Researcher: One lysine stands out on a largely greasy face of the target, a cupin type-2 domain-containing protein from a Spirochaetota bacterium. A nanobody has to cover that face. These are the two chains, each numbered sequentially as shown rather than by an antibody scheme.

Target: MDEHQEGKNVSINADETDEILKRVYSRFREWDFTPPDTEALVFDFGLSDFETTGEVEFWIANEVDAGYCGKFLFVFDGQSCPLHHHRDKLETFFLLFGRVKMVYDGVERMMNPGDTLKVESGLDHGFTGVGPALLLEVSQPSIIRDNYFKNRNIPFGGNYRSE

Starting nanobody: QVQLVESGGGLVQAGGSLRLSCAASGSNVLIFLMGWYRQAPGKQRDFLAVITFFGGPTYADSVKGRFTISRDNAKNTAYLQMNSLKVEDTAVYYCAAIVFSDRAELYWGQGTQVTVSS

In silico complex, binder last:
Amino acid sequence: MDEHQEGKNVSINADETDEILKRVYSRFREWDFTPPDTEALVFDFGLSDFETTGEVEFWIANEVDAGYCGKFLFVFDGQSCPLHHHRDKLETFFLLFGRVKMVYDGVERMMNPGDTLKVESGLDHGFTGVGPALLLEVSQPSIIRDNYFKNRNIPFGGNYRSE
Amino acid sequence: QVQLVESGGGLVQAGGSLRLSCAASGSNVLIFLMGWYRQAPGKQRDFLAVITFFGGPTYADSVKGRFTISRDNAKNTAYLQMNSLKVEDTAVYYCAAIVFSDRAELYWGQGTQVTVSS
């Protein structure tokens, strides 16, 4: 249920992550940014094309009972968080470093540092780094089955069926 | 509920300095992110600076090197030190905050006027 804990099952394995994380932390040093002291999760969304569709997540909290979630989302230049929506979760993105091309409810716009976007439940969104970028997500609790991906090849989420 | 109160605005000569403060109050909440924006008459609200609970300040290019954001986590207070002020810096300055709550919203203060005279 808890997306942070279940996310470990769909993240890239340790052998592949070391070089990716070196690149991420190198960028953090350039930004003078210190991530939370939690294990970074490196996602390729099960598509095995990390540089195109993927992100690196640093979770702050996912308090299901207390009703809140916070995490950082990092993407490289040209790397996308794929189009999806949530049925339950209300969330707000805040762009901290870099720029992204955000798609929200069918409309594309650039987000720059300091920009925010409140994402209403049910509305499709996704984003792509224009250069490397870091977002903060503040939301209601994140549940992996509350992710409804447009790309049906992604092997998890609310509209995924397995045997 | 979080309430944000700005202070420290006023009239200053070009080349001068001001320090703005933003005190956040509210029970049992972590003020994760605090930031400063400004809005001049007839203009859109501009991002200036933001700082997280862990530090790591981010600045808009237009104020980098002249403005410094800091925060005192024990007091739930953010500061904006503004040096080398220009007439173009004249605006209402707004404090903003993100807290971890089920509202997933950015909170705003009422604003404080900064006027830079030549």

What does the nanobody do there?

Modeller: Its E105, in CDR3, forms a salt bridge with the target's K118. Around that charge pair the contacts are mostly greasy: F32 and L33 in CDR1, V50 in CDR2, and I98 and F100 in CDR3 cover the target's I60, F72, F94, L136 and V138. At the edges, T58 hydrogen-bonds to the backbone of L96, Y37 to the backbone of G114, and the backbones of D102 and A104 bond to Q140 and T92. All of this is computed, not measured: the structures are models, and each effect on binding is judged from how a structure prediction model scored the interface.

Researcher: Start with T58D, I98V and D102S together. Would the binder bind better or worse?

Modeller: Far worse, by prediction, so the parent stays. T58 gives the target a side-chain hydrogen bond at L96 and packs against F97, I98 lies on F94 and V138, and D102 bonds to Q140 through its backbone. With the variant, the model finds no placement it trusts, so there are no new contacts to read. A likely contributor is the negative charge of D58 beside the greasy F97.

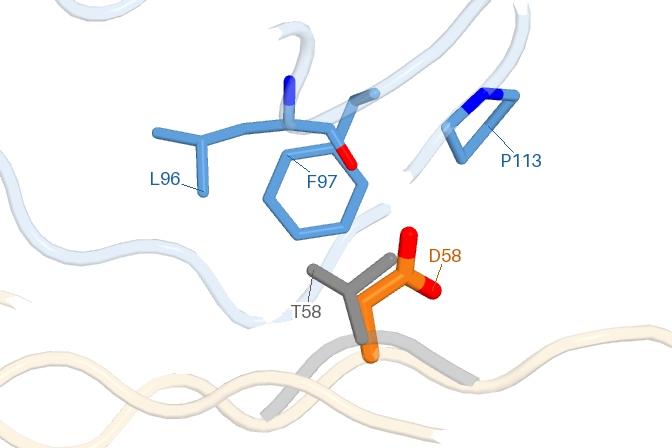
T58D near the target's L96, F97 and P113, with the variant laid onto the parent's pose: old side chain gray, new one orange, target residues blue. Here and below, any dashes link polar atoms that lie close in one sampled model; the text counts only contacts that most of the models share.

Researcher: Suppose F32D, L33V and T52E were present in that same parent. Would this binder become a poorer binder of the target?

Modeller: Yes, a much poorer one is predicted, and the parent is unchanged. F32 packs against I60, F72 and L136, and L33 against F94 and L136, while T52 in CDR2 only grazes L96. No dependable placement comes out for the variant. D32 probably hurts, since it puts a charge where an aromatic ring met three greasy side chains.

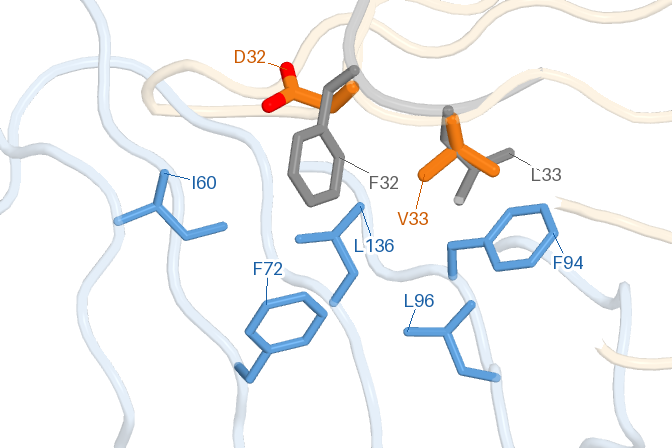
F32D and L33V near the target's I60, F72, F94, L96 and L136, with the variant laid onto the parent's pose.

Researcher: Is the combination L33P, T52S and F54V expected to increase the affinity of the binder for the target?

Modeller: No; a large decrease is expected, and the parent carries on. L33 is the substantial contact here, on F94 and L136. T52 and F54 have only light contact, with L96 and T34. The variant's placement is too uncertain to interpret. Proline is smaller than leucine and may cover F94 and L136 less well, but the three substitutions can't be separated.

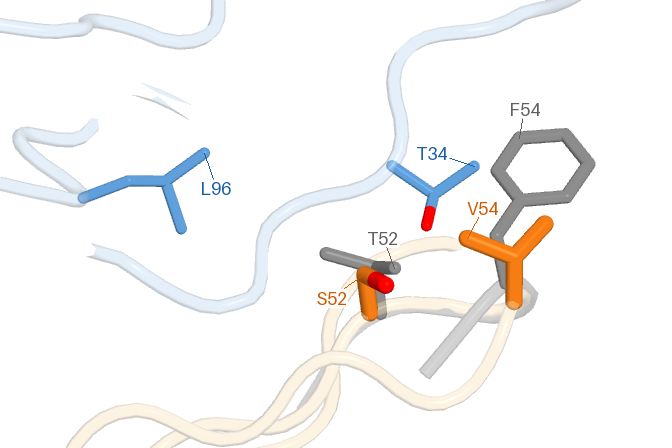
T52S and F54V near the target's T34 and L96, with the variant laid onto the parent's pose.

Researcher: Tell me plainly whether T52V, D102R and A104M harm or help the binder's binding.

Modeller: They harm it badly, according to the prediction, so the parent holds. D102 and A104 both use their backbones, bonding to Q140 and T92, and A104 also packs against E91. T52 adds little beyond a touch on L96. The model loses confidence in where the variant sits. R102 and M104 are both much bulkier than what they replace, which may crowd this stretch of CDR3.

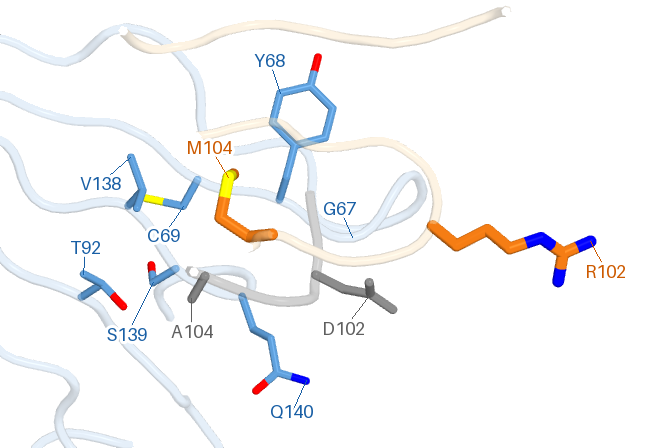
D102R and A104M near the target's G67, Y68, C69, T92, V138, S139 and Q140.

Researcher: Now G56F, T58W and A104K. Would the binder bind better or worse after these substitutions?

Modeller: Much worse, apparently, on the model's evidence; the parent remains. G56 lightly touches the target's D32 and F97, T58 holds the backbone of L96 and packs on F97, and A104 sits on E91 with its backbone bonded to T92. None of these contacts can be traced in the variant, whose pose is unreliable. K104 could in principle attract E91, yet that isn't enough here. Tryptophan at 58 has no hydroxyl to replace threonine's, a plausible part of the loss.

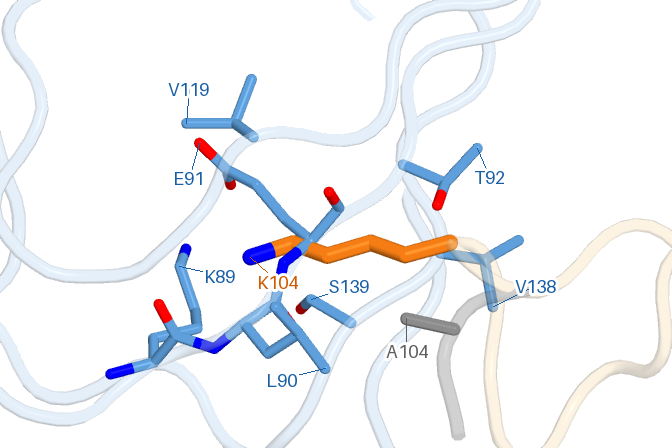
A104K near the target's K89, L90, E91, T92, V119, V138 and S139, with the variant laid onto the parent's pose.

Researcher: Suppose V29L, D102S and A104P were present. Would this binder become a poorer binder?

Modeller: No, a far better one is predicted, and this variant becomes the parent. Residue 29, in CDR1, has no steady target contact before or after. S102 keeps the backbone hydrogen bond to Q140, so the aspartate side chain isn't needed for it. P104 keeps the backbone bond to T92 and now packs on L90, E91, V138 and S139, where A104 reached only E91. Proline's larger greasy surface probably helps, though no variant isolates it.

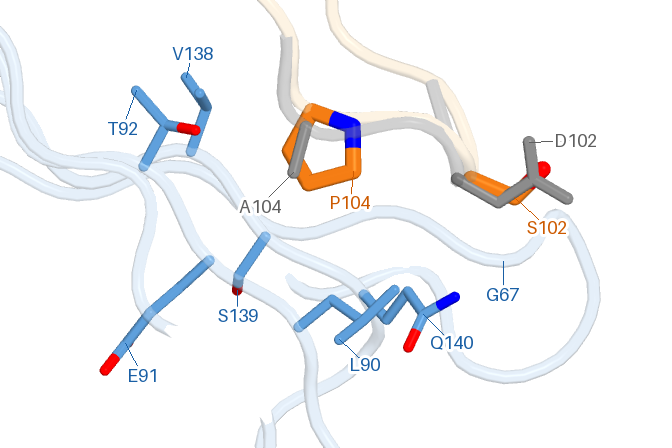
D102S and A104P near the target's G67, L90, E91, T92, V138, S139 and Q140.

Researcher: From this new parent, is L30E with T52V and S102T expected to increase the affinity?

Modeller: No; no real change is expected, so the parent is kept. L30, in CDR1, merely brushes Y68, and E30 gains a hydrogen bond to it. V52 packs on L96 just as T52 does in this parent. T102 keeps its backbone bond to Q140 and adds packing on G67. Against that, F100 gives up its contacts with G70 and V138. The gains and losses may simply offset each other.

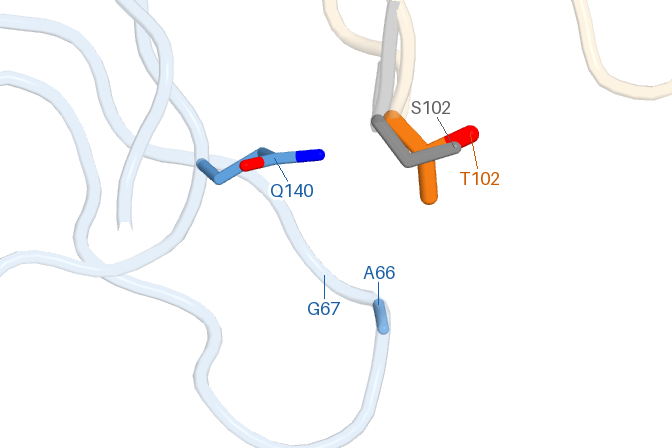
S102T near the target's A66, G67 and Q140.

Researcher: Tell me plainly whether L30R, P57T and S101Y help or harm binding.

Modeller: Harm, and heavily, as modelled; the parent stands. All three positions are lightly used: L30 near Y68, P57 in CDR2 near W31 and F97, and S101 in CDR3 near G67, Y68 and S139. The variant gives no trustworthy pose. The parent's contacts don't explain so large a loss, although the far bulkier Y101 may not fit between CDR3 and the target.

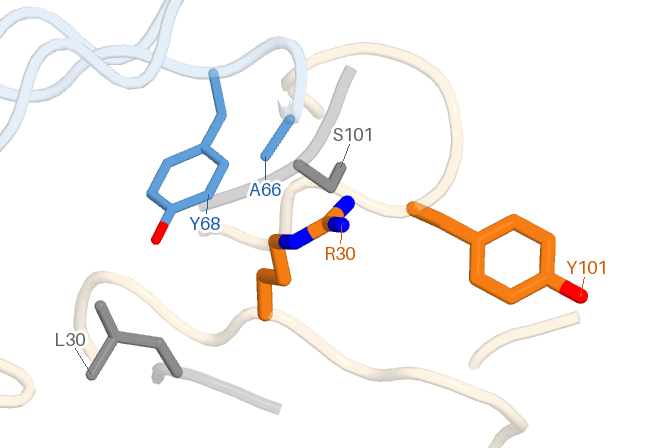
L30R and S101Y near the target's A66 and Y68.

Researcher: And L30F, G56A and P104A: would the binder bind better or worse?

Modeller: Far worse is the prediction, and the parent doesn't change. P104 packs on L90, E91, V138 and S139 and bonds to T92 through its backbone, while L30 and G56 make only passing contact. The model can't place the variant with confidence. A104 offers less surface than proline, but the starting nanobody also had alanine there and was placed, so that alone doesn't account for the result.

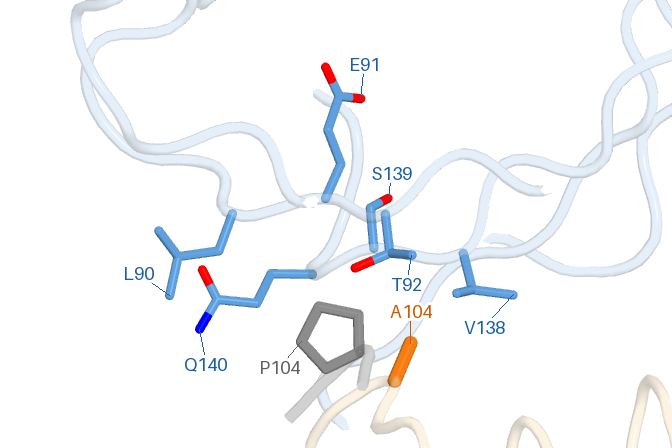
P104A near the target's L90, E91, T92, V138, S139 and Q140, with the variant laid onto the parent's pose.

Researcher: Suppose L30I, T58S and I98T were present. Would this binder become a poorer one?

Modeller: Yes, much poorer by the model's reckoning, leaving the parent in place. I98 packs against F94 and V138, T58 bonds to the backbone of L96 and packs on F97, and L30 barely meets Y68. No pose is firm enough to show what replaces them. T98 brings a polar hydroxyl to a greasy spot, which may be part of the cost.

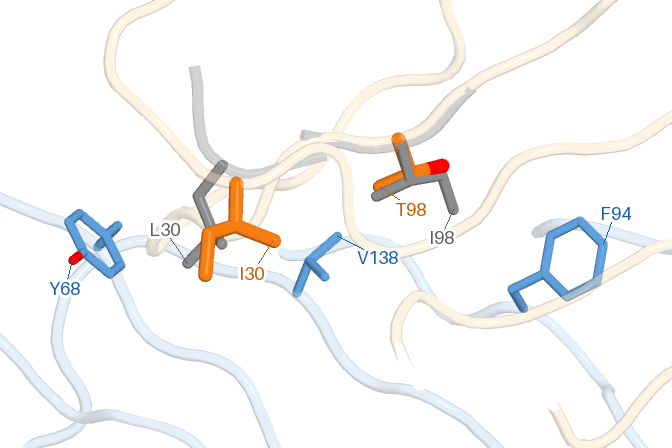
L30I and I98T near the target's Y68, F94 and V138, with the variant laid onto the parent's pose.

Researcher: Is T58R with F100T and S102T expected to increase the affinity?

Modeller: No; a steep decrease is expected, and the parent is retained. Here the new contacts are readable. R58 keeps the bond to L96's backbone and the packing on F97, and adds P113. F100, which covers I60, Y68, G70 and V138, becomes a threonine that reaches only Y68. T102 now hardly touches Q140. F32 shifts from L136 towards G70 and V138, and L106 packs on T116. The small T100 probably leaves greasy surface uncovered.

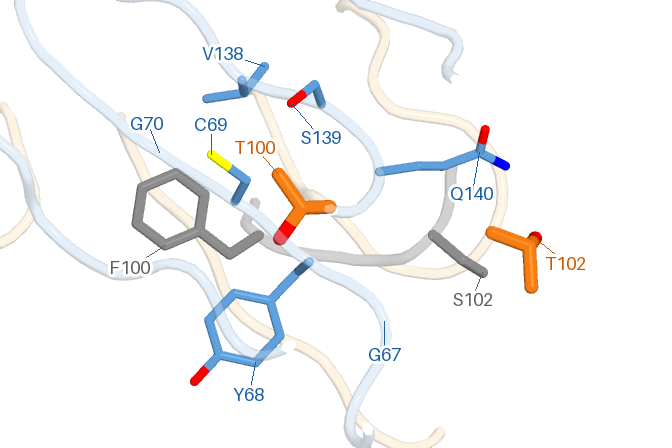
F100T and S102T near the target's G67, Y68, C69, G70, V138, S139 and Q140.

Researcher: Tell me plainly whether F54Y, S102A and L106F help or harm.

Modeller: They harm, in the model's view, though less drastically than most losing variants so far. The parent stays. Y54 keeps F54's packing on P36 and I60 and adds F72. A102 still makes its backbone bond to Q140. F106 packs on F94 and T116, where L106 barely met T116. The one listed loss is F100's contact with V138, so the contacts alone don't clearly explain the decline.

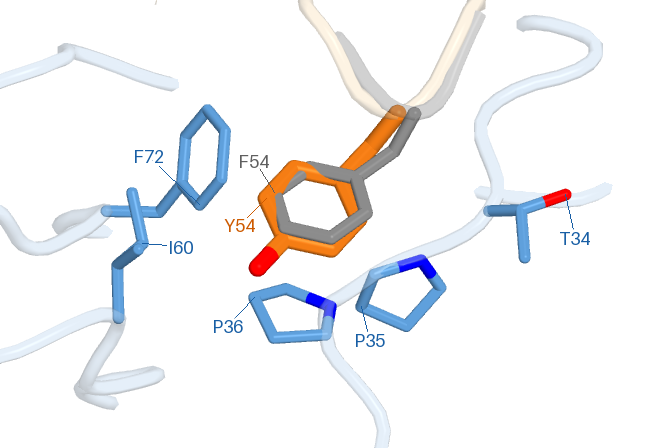
F54Y near the target's T34, P35, P36, I60 and F72.

Researcher: Take G56W, I98V and F100H. Would the binder bind better or worse?

Modeller: Far worse, the model suggests, so the parent is untouched. F100 covers I60, Y68, G70 and V138, I98 covers F94 and V138, and G56 just touches D32, F33 and F97 on the target. The variant has no settled placement. H100 is still aromatic but more polar than phenylalanine, which may suit I60 and V138 less.

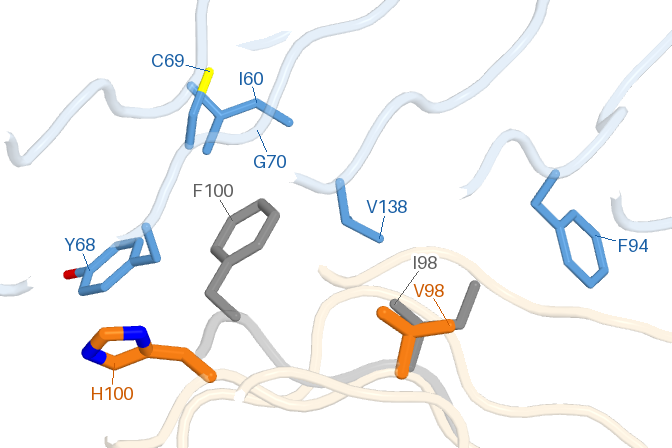
I98V and F100H near the target's I60, Y68, C69, G70, F94 and V138, with the variant laid onto the parent's pose.

Researcher: Suppose F32R, L33E and T58E were present. Would the result be a poorer binder?

Modeller: Yes, far poorer by prediction; the parent survives. F32 packs on I60 and L136, L33 on F94 and L136, and T58 on F97 while bonding to L96's backbone. The variant's pose can't be relied on. Three charged side chains now replace neutral ones around greasy target residues, and that mismatch is the likely reason.

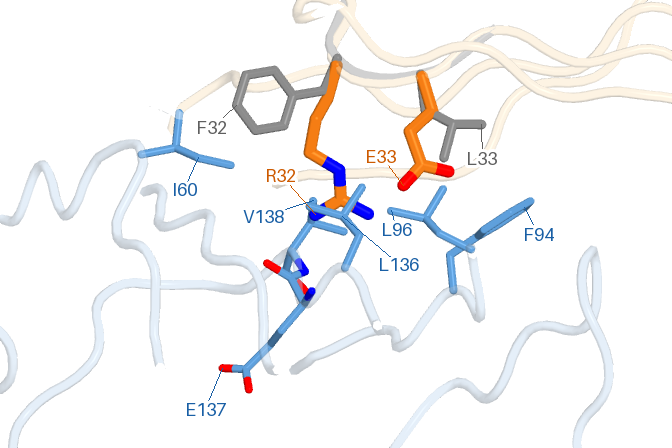
F32R and L33E near the target's I60, F94, L96, L136, E137 and V138, with the variant laid onto the parent's pose.

Researcher: Is F54L with G56H and S102N expected to increase the affinity?

Modeller: No; a large decrease is expected, and the parent remains the reference. L54 keeps P36 but loses I60. H56 gains packing on the target's F33. N102 scarcely touches Q140. F32 leaves I60 and L136 for V138, F100 also loses I60, and L106 packs on T116. The binder's R103 ends up close to K118, where like charges should repel. Reduced cover of I60 may matter too.

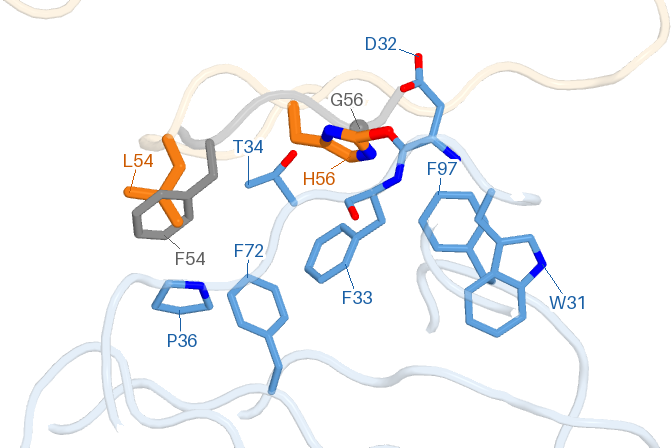
F54L and G56H near the target's W31, D32, F33, T34, P36, F72 and F97.

Researcher: Tell me plainly whether L30P, T52I and L106E help or harm.

Modeller: They are predicted to help, by a plain margin, and this variant becomes the parent. I52 packs on F72 as well as L96. E106 hydrogen-bonds to T116 and packs on it. P30 has no steady contact, but neighbouring L29 now packs on Y68, and E105 adds packing to its salt bridge with K118. T58 loses its bond to L96's backbone. The larger, greasier I52 probably contributes, though the three substitutions aren't separated.

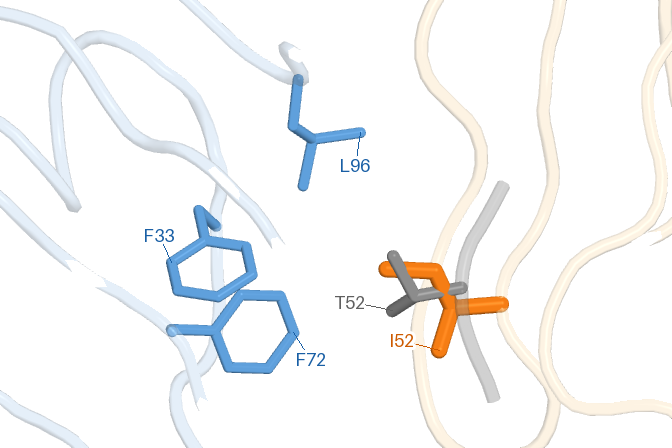
T52I near the target's F33, F72 and L96.

Researcher: On that parent, would the binder bind better or worse after F54D, T58E and E105Y?

Modeller: Far worse, apparently, on the computed evidence, so the parent stands. The binder is also placed differently. D54 loses the packing on P36, E58 swaps F97 for the target's E30, a residue of like charge, and Y105 has no steady contact. Tyrosine can't replace glutamate's negative charge opposite K118, which is a likely part of the loss.

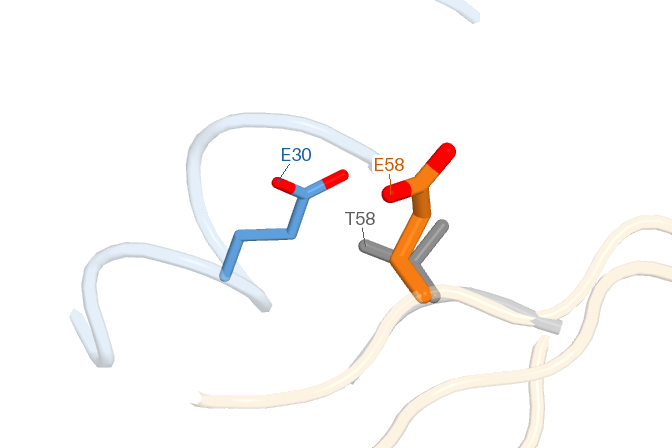
T58E near the target's E30, with the old binder laid onto the new pose.

Researcher: So which design comes out best overall?

Modeller: The parent that came through that last comparison. It differs from the start by V29L, L30P, T52I, D102S, A104P and L106E, and is predicted to bind far better.

Best design: QVQLVESGGGLVQAGGSLRLSCAASGSNLPIFLMGWYRQAPGKQRDFLAVIIFFGGPTYADSVKGRFTISRDNAKNTAYLQMNSLKVEDTAVYYCAAIVFSSRPEEYWGQGTQVTVSS

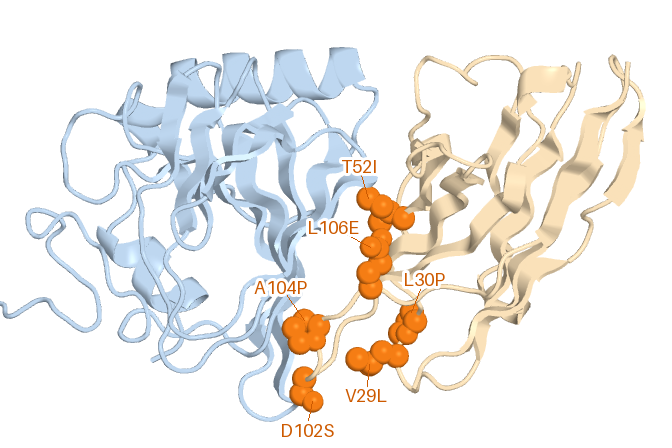
The whole complex, with the target pale blue, the binder pale orange, and the side chains that differ from the start as orange spheres.

Researcher: What does this target want from a binder?

Modeller: The predictions favor a greasy core with polar contacts around it. F32, L33, I98 and F100 cover I60, F72, F94 and V138, and every variant that changes any of them falls far behind, though always with other substitutions present. Avoid charge at 32 and 33, and smaller or more polar side chains at 98 and 100. V50 lies on F94 too, but is never varied.

In CDR2, position 52 favors a greasy side chain: isoleucine is in the best design, and valine holds level in one variant but fails in another. F54 packs on P36, and no replacement tried there comes with a gain. Keep T58 against F97, since all five alternatives sit in far weaker variants, and keep G56, where larger residues always accompany losses.

In CDR3, residue 102 matters mainly for its backbone bond to Q140, which serine, threonine and alanine can all preserve. Proline suits 104, beside L90, E91 and V138. Keep glutamate at 105 for K118, and favor it at 106 for T116. At 30, proline and glutamate are tolerated, while arginine, phenylalanine and isoleucine appear only in losing variants. Because substitutions always come in threes, these are leanings, not isolated effects.